A binder at this site has to pair with acidic and basic side chains, satisfy exposed backbone groups and cover a tyrosine ring, all on a surface made mostly of helices and loops. The target is the Thoeris protein ThsB, a TIR-like domain-containing protein, and the binder is a nanobody. Every structure and outcome here is computed, and none rests on a binding measurement.

Target sequence: MYYRDQVYVCFDADEDMDYYRTMKMWVGNKNINFDFNNAHDLNTLRDGSSEETIKRKLRERMNNAGLLVVLVGEKTRNLYKYVRWEIEIALKDGIPIVVANLNGKRSFDDHRCPAILDNELALHVSFNSKVMQKAFDEWPREHYKFKAQGTSGDRFFVDQVYEQLGLNKTQAQLEAERLNSLRDYLARKGQPFRF

Starting nanobody: ELQLVESGGGLVQAGGSLTVSCAASGFTSGKYVMHWSRQAPGKERELVATIRTNGRIYYADTVKGRFTISRDNAKNTLYLQMNSLKPEDTAMYYCARESSGPSSRVYWGQGTQVTVSG

A model of the two together, with the target as the first chain:
């Protein structure tokens, strides 16, 4: 059973529109098990409006959202308007947040992820229909549990979760990860997430 | 200054109903995400219900359909209406407020005991 509360997709419309269109194409493809109740309307606000007017309209669009999905691409960290304001609204209203890394990274990306999400509770996944569907179906419940316990910081699925979804890595990826696992172990960024 | 005071707990028979209240002072409860949690003897504290700043609500699966969280902004008070009570609902019930910002701290009340017999 797919997650049925409204999902608001937050992304850089200038750079990352094709990824949003990819998500919509997945919903339309019966060979892909992916569906979400899309709250986002492509009739975007124009730059001519005042900041206060834009923020008010964003709050109205997000009012019924049960989940915010942030598509994190190459330039997303540098955004100071719409994407940042949508994340601010979600954090203030307690909306669960899933970050989908467009470069396929399975955990927090400190080069690309907007700084407003540093140390905030969010689930970081790769941009992929299978793991994103799992995140949509499972993360909102876990978000509320973590928030009620006073827990913060990034979360991510361990590699075994991806393997269970059929998302195996190449030998080159496995070798790169052996080196990165040592660095991640030494650096400590966030806690693994499992059900 | 910041206080959360739960009340309305007591003894109730299985199948009965009870409403517990949480009076907030020192802050405006409508501007914060608020929770009800509970802790039974020998068990960990568990989430019961959450009400977001915009009024949207989440319930734990164990109480969904039986419990109702609500907020009265004029009285600065949070409620939990509990129907169809079961012995396993016996617990100390706590009201909680999330802090805002990157340092996630939850402010707890002292709790009110709910005991379901039968």
């Amino acid at each position: 059973m797919y997650y049925r509360d409204q999902v608001y997709v937050c992304f850089d419309a200038d750079e990352d529109m094709d990824y949003y269109r990819t998500m919509k194409m997945w919903v339309g493809n019966k060979n892909i098990n992916f569906d979400f109740n899309n709250a986002h309307d492509l009739n975007t606000l124009r730059d001519g409006s005042s900041e206060e007017t834009i923020k008010r309209k964003l709050r109205e669009r997000m009012n019924n959202a049960g989940l915010l999905v942030v598509l994190v691409g190459e330039k997303t960290r540098n955004l100071y308007k719409y994407v940042r304001w949508e994340i601010e609204i979600a954090l203030k209203d307690g909306i669960p947040i899933v970050v989908a890394n467009l470069n396929g990274k399975r955990s927090f990306d400190d080069h690309r992820c907007p700084a407003i999400l540093d140390n905030e509770l969010a689930l970081h996944v790769s941009f992929n229909s299978k793991v994103m569907q799992k995140a949509f179906d499972e993360w909102p419940r876990e978000h509320y549990k973590f928030k009620a316990q006073g827990t913060s910081g990034d979360r991510f699925f361990v590699d075994q979760v991806y393997e269970q979804l059929g998302l195996n890595k190449t030998q080159a990826q496995l070798e790169a990860e052996r080196l990165n696992s040592l660095r991640d172990y030494l650096a400590r960024k966030g806690q693994p997430f499992r059900f | 200054e910041l206080q959360l005071v739960e009340s309305g707990g007591g003894l109730v028979q299985a199948g009965g109903s009870l409403t517990v209240s949480c009076a907030a002072s020192g802050f405006t409860s409508g501007k914060y995400v608020m929770h009800w949690s509970r802790q039974a003897p020998g068990k960990e504290r568990e989430l019961v219900a959450t009400i977001r700043t915009n009024g949207r609500i989440y319930y734990a699966d164990t109480v969904k359909g039986r419990f109702t969280i609500s907020r009265d902004n004029a009285k600065n008070t949070l409620y939990l209406q509990m129907n169809s009570l079961k012995p396993e609902d016996t617990a100390m019930y706590y009201c909680a407020r999330e802090s805002s910002g990157p340092s996630s701290r939850v402010y707890w009340g002292q709790g009110t005991q709910v005991t379901v017999s039968g």

Numbering is sequential along each chain and follows no antibody scheme. At the start, the binder's Leu47, Thr50, Arg52 and Tyr58 surround the target's Tyr144, while binder residues 52 to 54, in CDR2, engage the target's Asp93. Each mutant is made from and compared with the incumbent, the best design so far.

## Mutant 1: positions 52 and 58

Changing arginine 52 to lysine and tyrosine 58 to histidine makes predicted binding far weaker. In the incumbent, Arg52 forms a salt bridge with the target's Asp93 and hydrogen bonds with its Tyr144 and Ala65 backbone, while Tyr58 lies against the target's Arg141 and Tyr144. The mutant cannot be placed reliably. Lysine lacks arginine's spread of hydrogen-bond donors and histidine has a smaller ring than tyrosine, so either edit could be responsible.

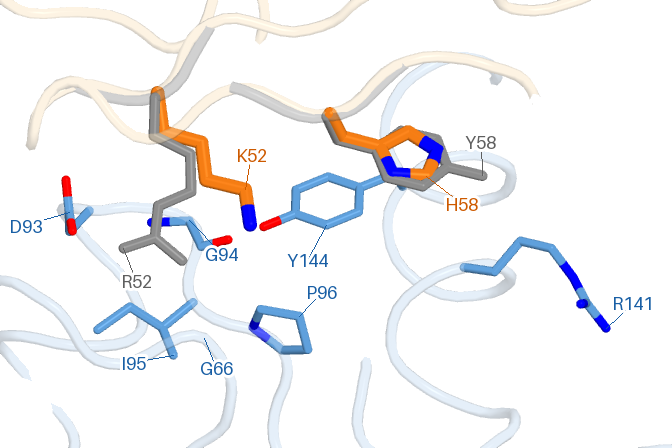
Lys52 and His58 overlaid on the incumbent's pose near target Asp93, Arg141 and Tyr144, with old side chains gray, new ones orange and target residues blue. The close-ups each come from a single predicted structure, whose polar contacts are dashed; the discussion ignores those that don't recur across predictions.

## Mutant 2: positions 98 and 101

With glutamate 98 to glutamine and glycine 101 to aspartate, both in CDR3, the mutant underperforms in silico. Glu98 rests against the target's Lys147, and Gly101 grazes its Glu120. No dependable complex emerges after the edits. Removing a negative charge beside a lysine and adding one near a glutamate could both be unfavorable.

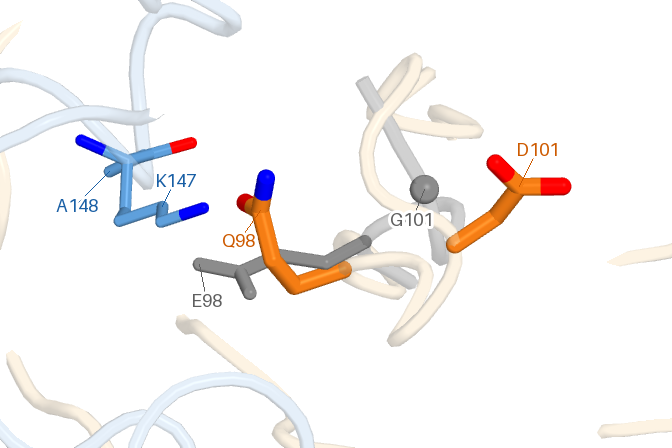
The Gln98 and Asp101 edits, with target Lys147 and Ala148.

## Mutant 3: positions 56 and 102

Editing arginine 56 to alanine and proline 102 to lysine is expected to help. In CDR2, Ala56 gives up a salt bridge to the target's Asp5 and contacts with its Asn64. In CDR3, Lys102 only brushes the target's Glu120, as proline did, though their charges are complementary. Elsewhere, Arg52 settles against target Gly94, and Ser104 gains a hydrogen bond to the backbone of target Gly150. The loops may seat better, but neither edit can be credited alone. Both are carried forward.

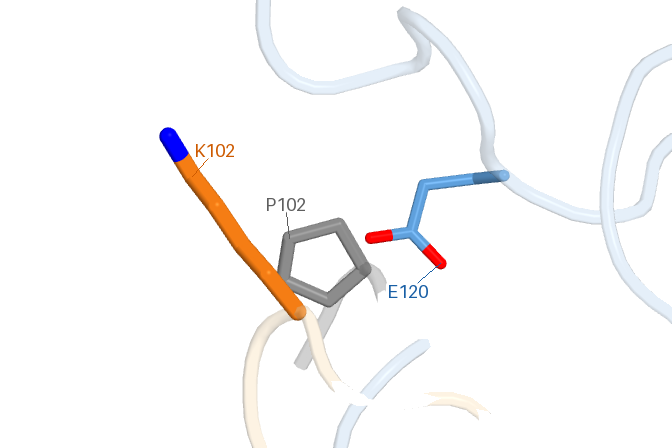
Proline 102 to lysine, with target Glu120.

## Mutant 4: position 58

Tyrosine 58 to leucine greatly reduces predicted binding. The ring that lay against the target's Arg141 and Tyr144 is gone, and the model finds no convincing arrangement. Leucine is hydrophobic but branched, and probably cannot supply the flat face that suits an arginine and another ring.

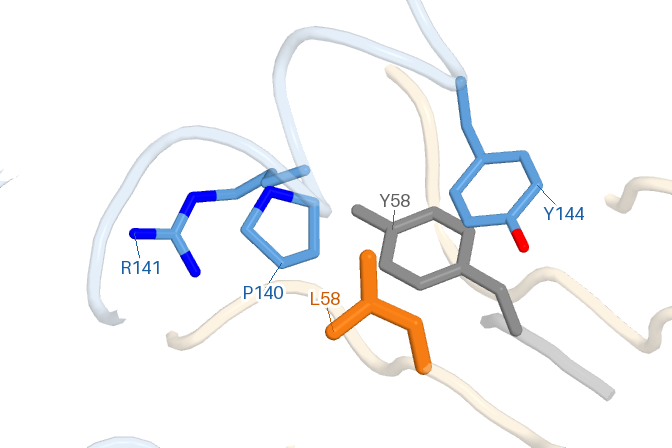
Tyrosine 58 to leucine, with target Pro140, Arg141 and Tyr144.

## Mutant 5: positions 35 and 98

A mutant combining histidine 35 to arginine with glutamate 98 to tryptophan is much less likely to bind, by the model. His35, in CDR1, touches the target's Ala148, and Glu98 in this incumbent forms a salt bridge with its Lys147. The mutant's placement is uncertain. Two larger side chains may crowd the helix, and the charge beside Lys147 becomes more positive.

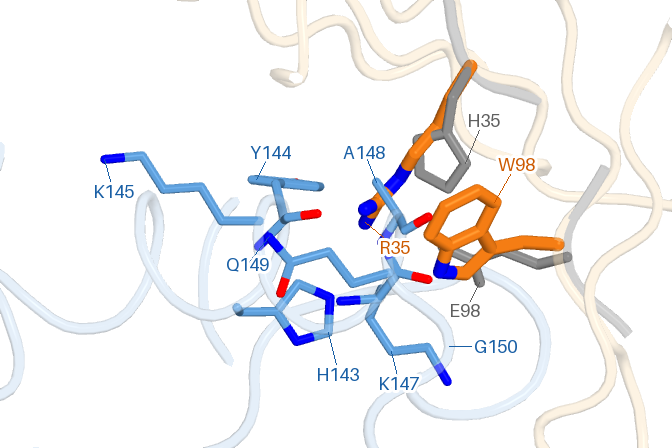
Arg35 and Trp98 overlaid on the incumbent's pose, near target Tyr144, Lys147 and Ala148.

## Mutant 6: positions 98 and 104

After glutamate 98 to aspartate and serine 104 to arginine, predicted binding is weaker. Asp98 keeps the salt bridge to the target's Lys147. Arg104 trades the hydrogen bond to target Gly150 for one to the Asn119 backbone and a salt bridge with Glu120. The binder's His35 and Val106 also gain packing, so the contacts do not explain the decline.

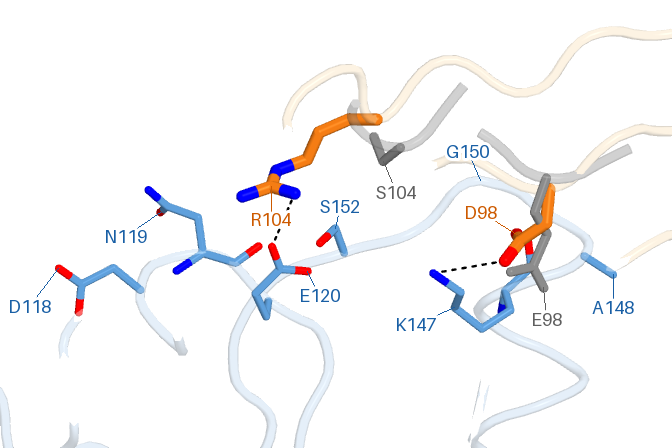
The Asp98 and Arg104 edits, with target Asn119, Glu120, Lys147 and Gly150.

## Mutant 7: positions 52 and 104

Together, arginine 52 to isoleucine and serine 104 to threonine are expected to hurt badly. The incumbent's Arg52 reaches the backbone of target Ala65 and lies against Asp93, Gly94, Ile95 and Tyr144, while Ser104 bonds to target Gly150. The mutant has no trustworthy fit. Isoleucine's short, nonpolar side chain is a plausible cause, although threonine may contribute.

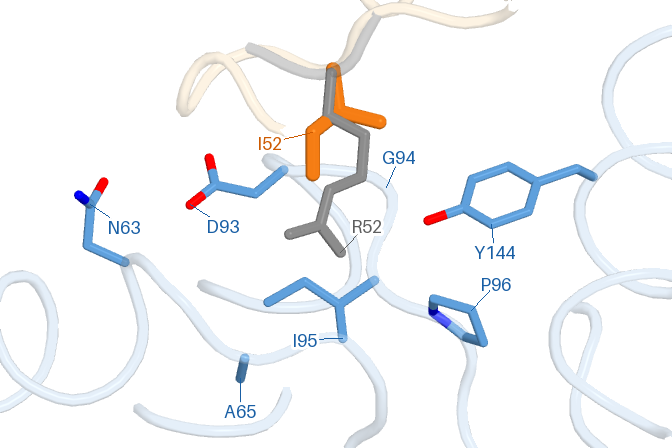
Ile52 overlaid on the incumbent's pose, near target Ala65, Asp93 and Tyr144.

## Mutant 8: positions 58 and 101

Pairing tyrosine 58 to leucine with glycine 101 to tyrosine gives a mutant that severely underperforms in silico. The edits replace the ring against target Arg141 and Tyr144 and the glycine near target Glu120, and leave no reliable complex. Leu58 alone is very costly in mutant 4, and a new ring in CDR3 does not rescue it.

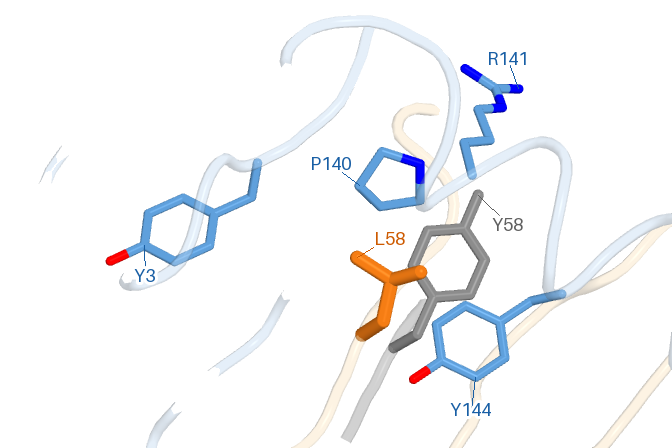
Tyrosine 58 to leucine, with target Tyr3, Pro140, Arg141 and Tyr144.

## Mutant 9: position 58

Tyrosine 58 to phenylalanine leaves predicted binding essentially unchanged. Phe58 keeps the packing against the target's Arg141 and Tyr144, and the binder's Val106 picks up contact with target Gly150. Set beside the leucine result, this suggests that the ring matters and the hydroxyl is dispensable. The incumbent retains tyrosine.

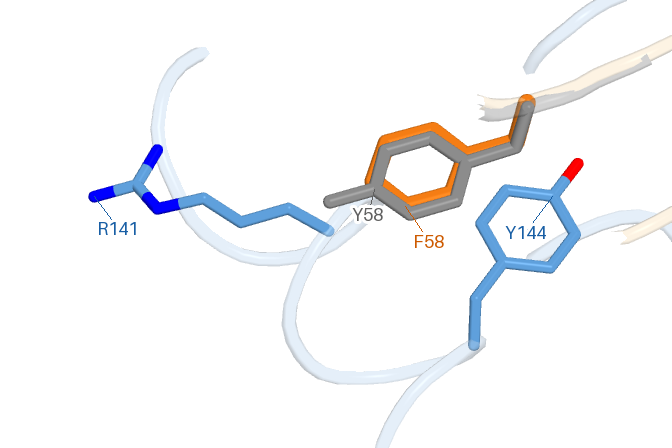
Tyrosine 58 to phenylalanine, with target Arg141 and Tyr144.

## Mutant 10: position 98

Changing glutamate 98 to lysine makes predicted binding much weaker. The incumbent's acid pairs with the target's Lys147, whereas the mutant cannot be positioned with confidence. This single edit isolates position 98, and repulsion between two lysines is the likely explanation.

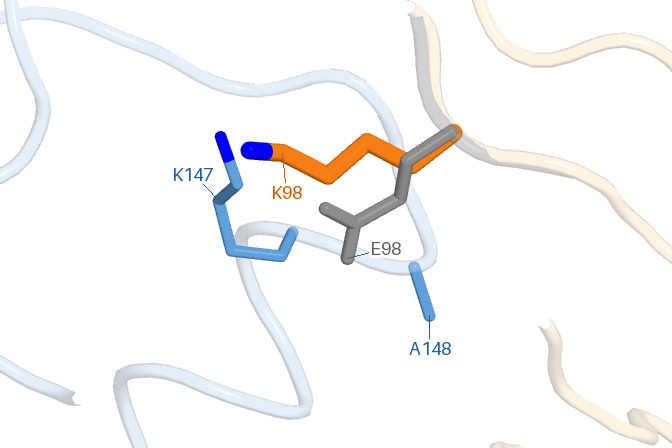
Lys98 overlaid on the incumbent's pose, with target Lys147 and Ala148.

## Mutant 11: position 104

With serine 104 to asparagine, predicted binding is improved. Asn104 preserves the hydrogen bond to the backbone of target Gly150 and also leans against Ser152 in the same loop. A slightly longer, neutral polar side chain seems to reach more of this loop without abandoning the existing bond. This mutant becomes the incumbent.

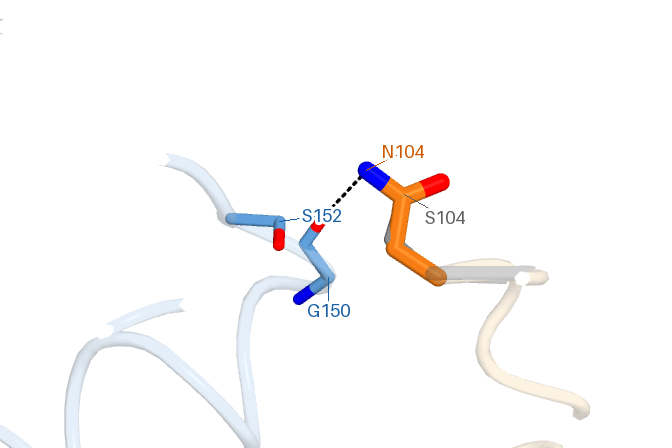
Serine 104 to asparagine, with target Gly150 and Ser152.

## Mutant 12: positions 52 and 98

Arginine 52 to leucine plus glutamate 98 to glutamine leaves the nanobody far less likely to bind, by the model. Leucine cannot reproduce arginine's hydrogen bond to target Ala65 or its charge near Asp93, and glutamine removes the acid beside target Lys147. No clear binding mode remains, and the two effects cannot be separated.

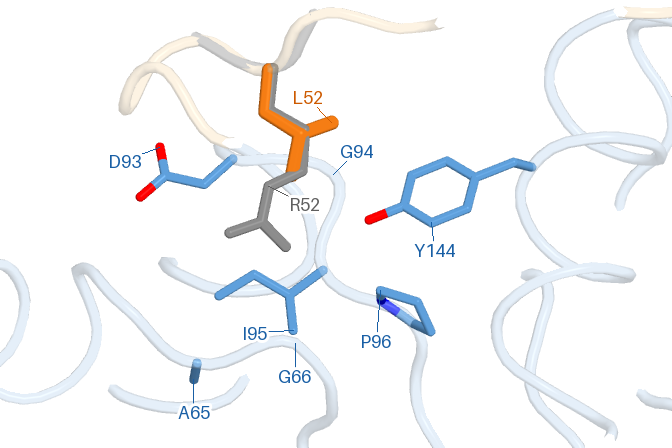
Leu52 overlaid on the incumbent's pose, near target Ala65, Asp93, Ile95 and Tyr144.

## Mutant 13: positions 50 and 101

Editing threonine 50 to valine and glycine 101 to asparagine sharply reduces predicted binding. Thr50 sits against the target's Tyr144, and Gly101 makes only glancing contact with its Glu120. These contacts say little about why the mutant lacks a credible placement, since valine is close to threonine in shape. The hydroxyl may matter, or CDR3 may need glycine's backbone freedom.

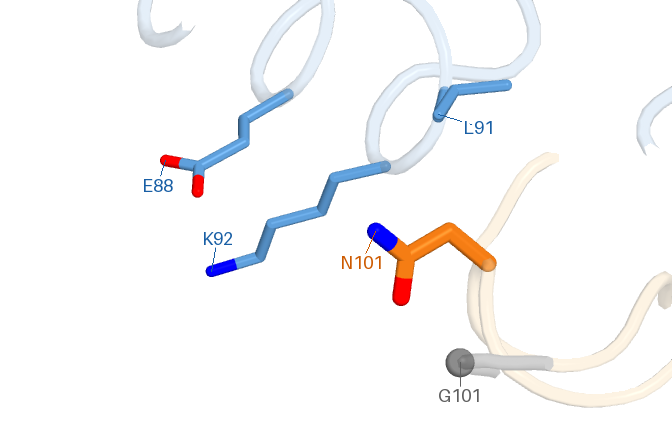
Glycine 101 to asparagine, with target Glu88, Leu91 and Lys92.

## Mutant 14: positions 54 and 100

The mutant carrying asparagine 54 to serine and serine 100 to alanine outperforms the incumbent in silico. The incumbent's Asn54 hydrogen-bonds to the backbone and side chain of target Asn63. Ser54 keeps the backbone bond, nestles against Asn63 and bonds to target Asp93, as Asn54 does in the starting design. Arg52 gains a bond to the Asn63 backbone and loses touch with target Gly94. Position 100 makes no lasting contact either way, so a better fit of CDR2 is a plausible reason, though neither edit is tested alone. Both are carried forward.

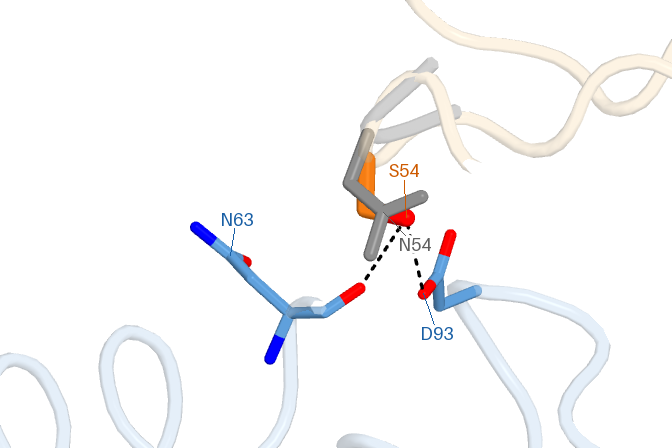
Asparagine 54 to serine, with target Asn63 and Asp93.

## Mutant 15: position 58

In this new background, tyrosine 58 to leucine is expected to hurt severely. The ring's packing against target Arg141 and Tyr144 again gives way to an uncertain complex. The edits kept since mutant 4 evidently do not make up for it.

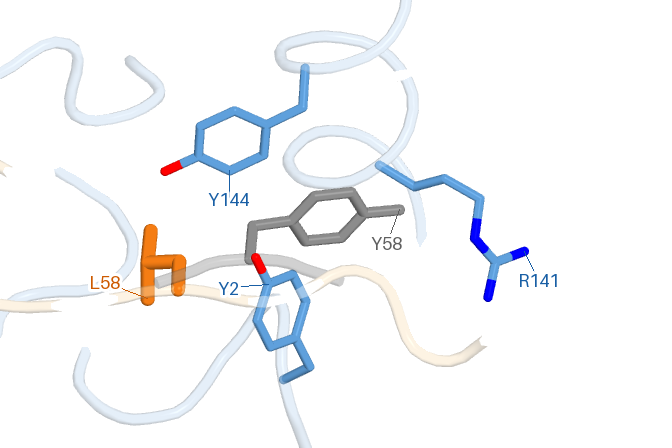
Tyrosine 58 to leucine, with target Tyr2, Arg141 and Tyr144.

## What the predictions favor

The best design overall is mutant 14, with far stronger predicted binding than the start. It carries Ser54, Ala56, Ala100, Lys102 and Asn104, and its interface is modelled with confidence.

Final nanobody: ELQLVESGGGLVQAGGSLTVSCAASGFTSGKYVMHWSRQAPGKERELVATIRTSGAIYYADTVKGRFTISRDNAKNTLYLQMNSLKPEDTAMYYCARESAGKSNRVYWGQGTQVTVSG

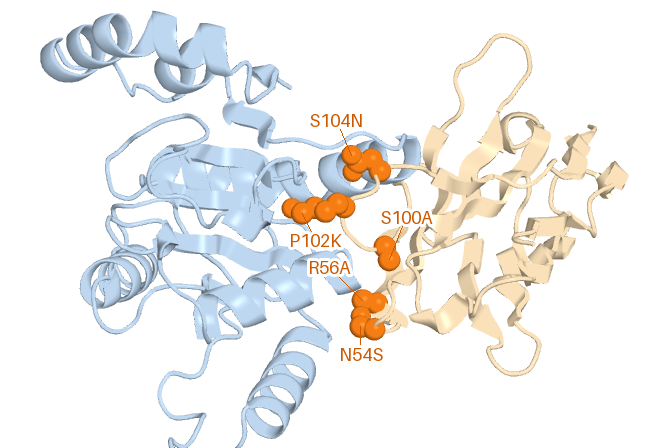
The final complex, with the target pale blue, the binder pale orange and side chains that differ from the start as orange spheres.

The predictions favor a binder that covers the target helix from Arg141 to Ala148, here using His35, Leu47, Thr50, Tyr58 and Glu98. Position 58 calls for an aromatic ring, either tyrosine or phenylalanine, and position 98 for an acid beside target Lys147.

In CDR2, they favor Arg52, which links the target's Asp93 and Tyr144 with its Asn63 and Ala65 backbone, supported by small hydroxyl side chains at 53 and 54 that bond to Asp93. In CDR3 of the final model, Lys102 pairs with target Glu120 and bonds to the Asp118 backbone, while the neutral amide of Asn104 bonds to target Ser152.

The clearest things to avoid are leucine at 58 and lysine at 98. Every mutant that replaces Arg52 or Gly101 also has weaker predicted binding, so both are best kept, although neither is ever edited alone.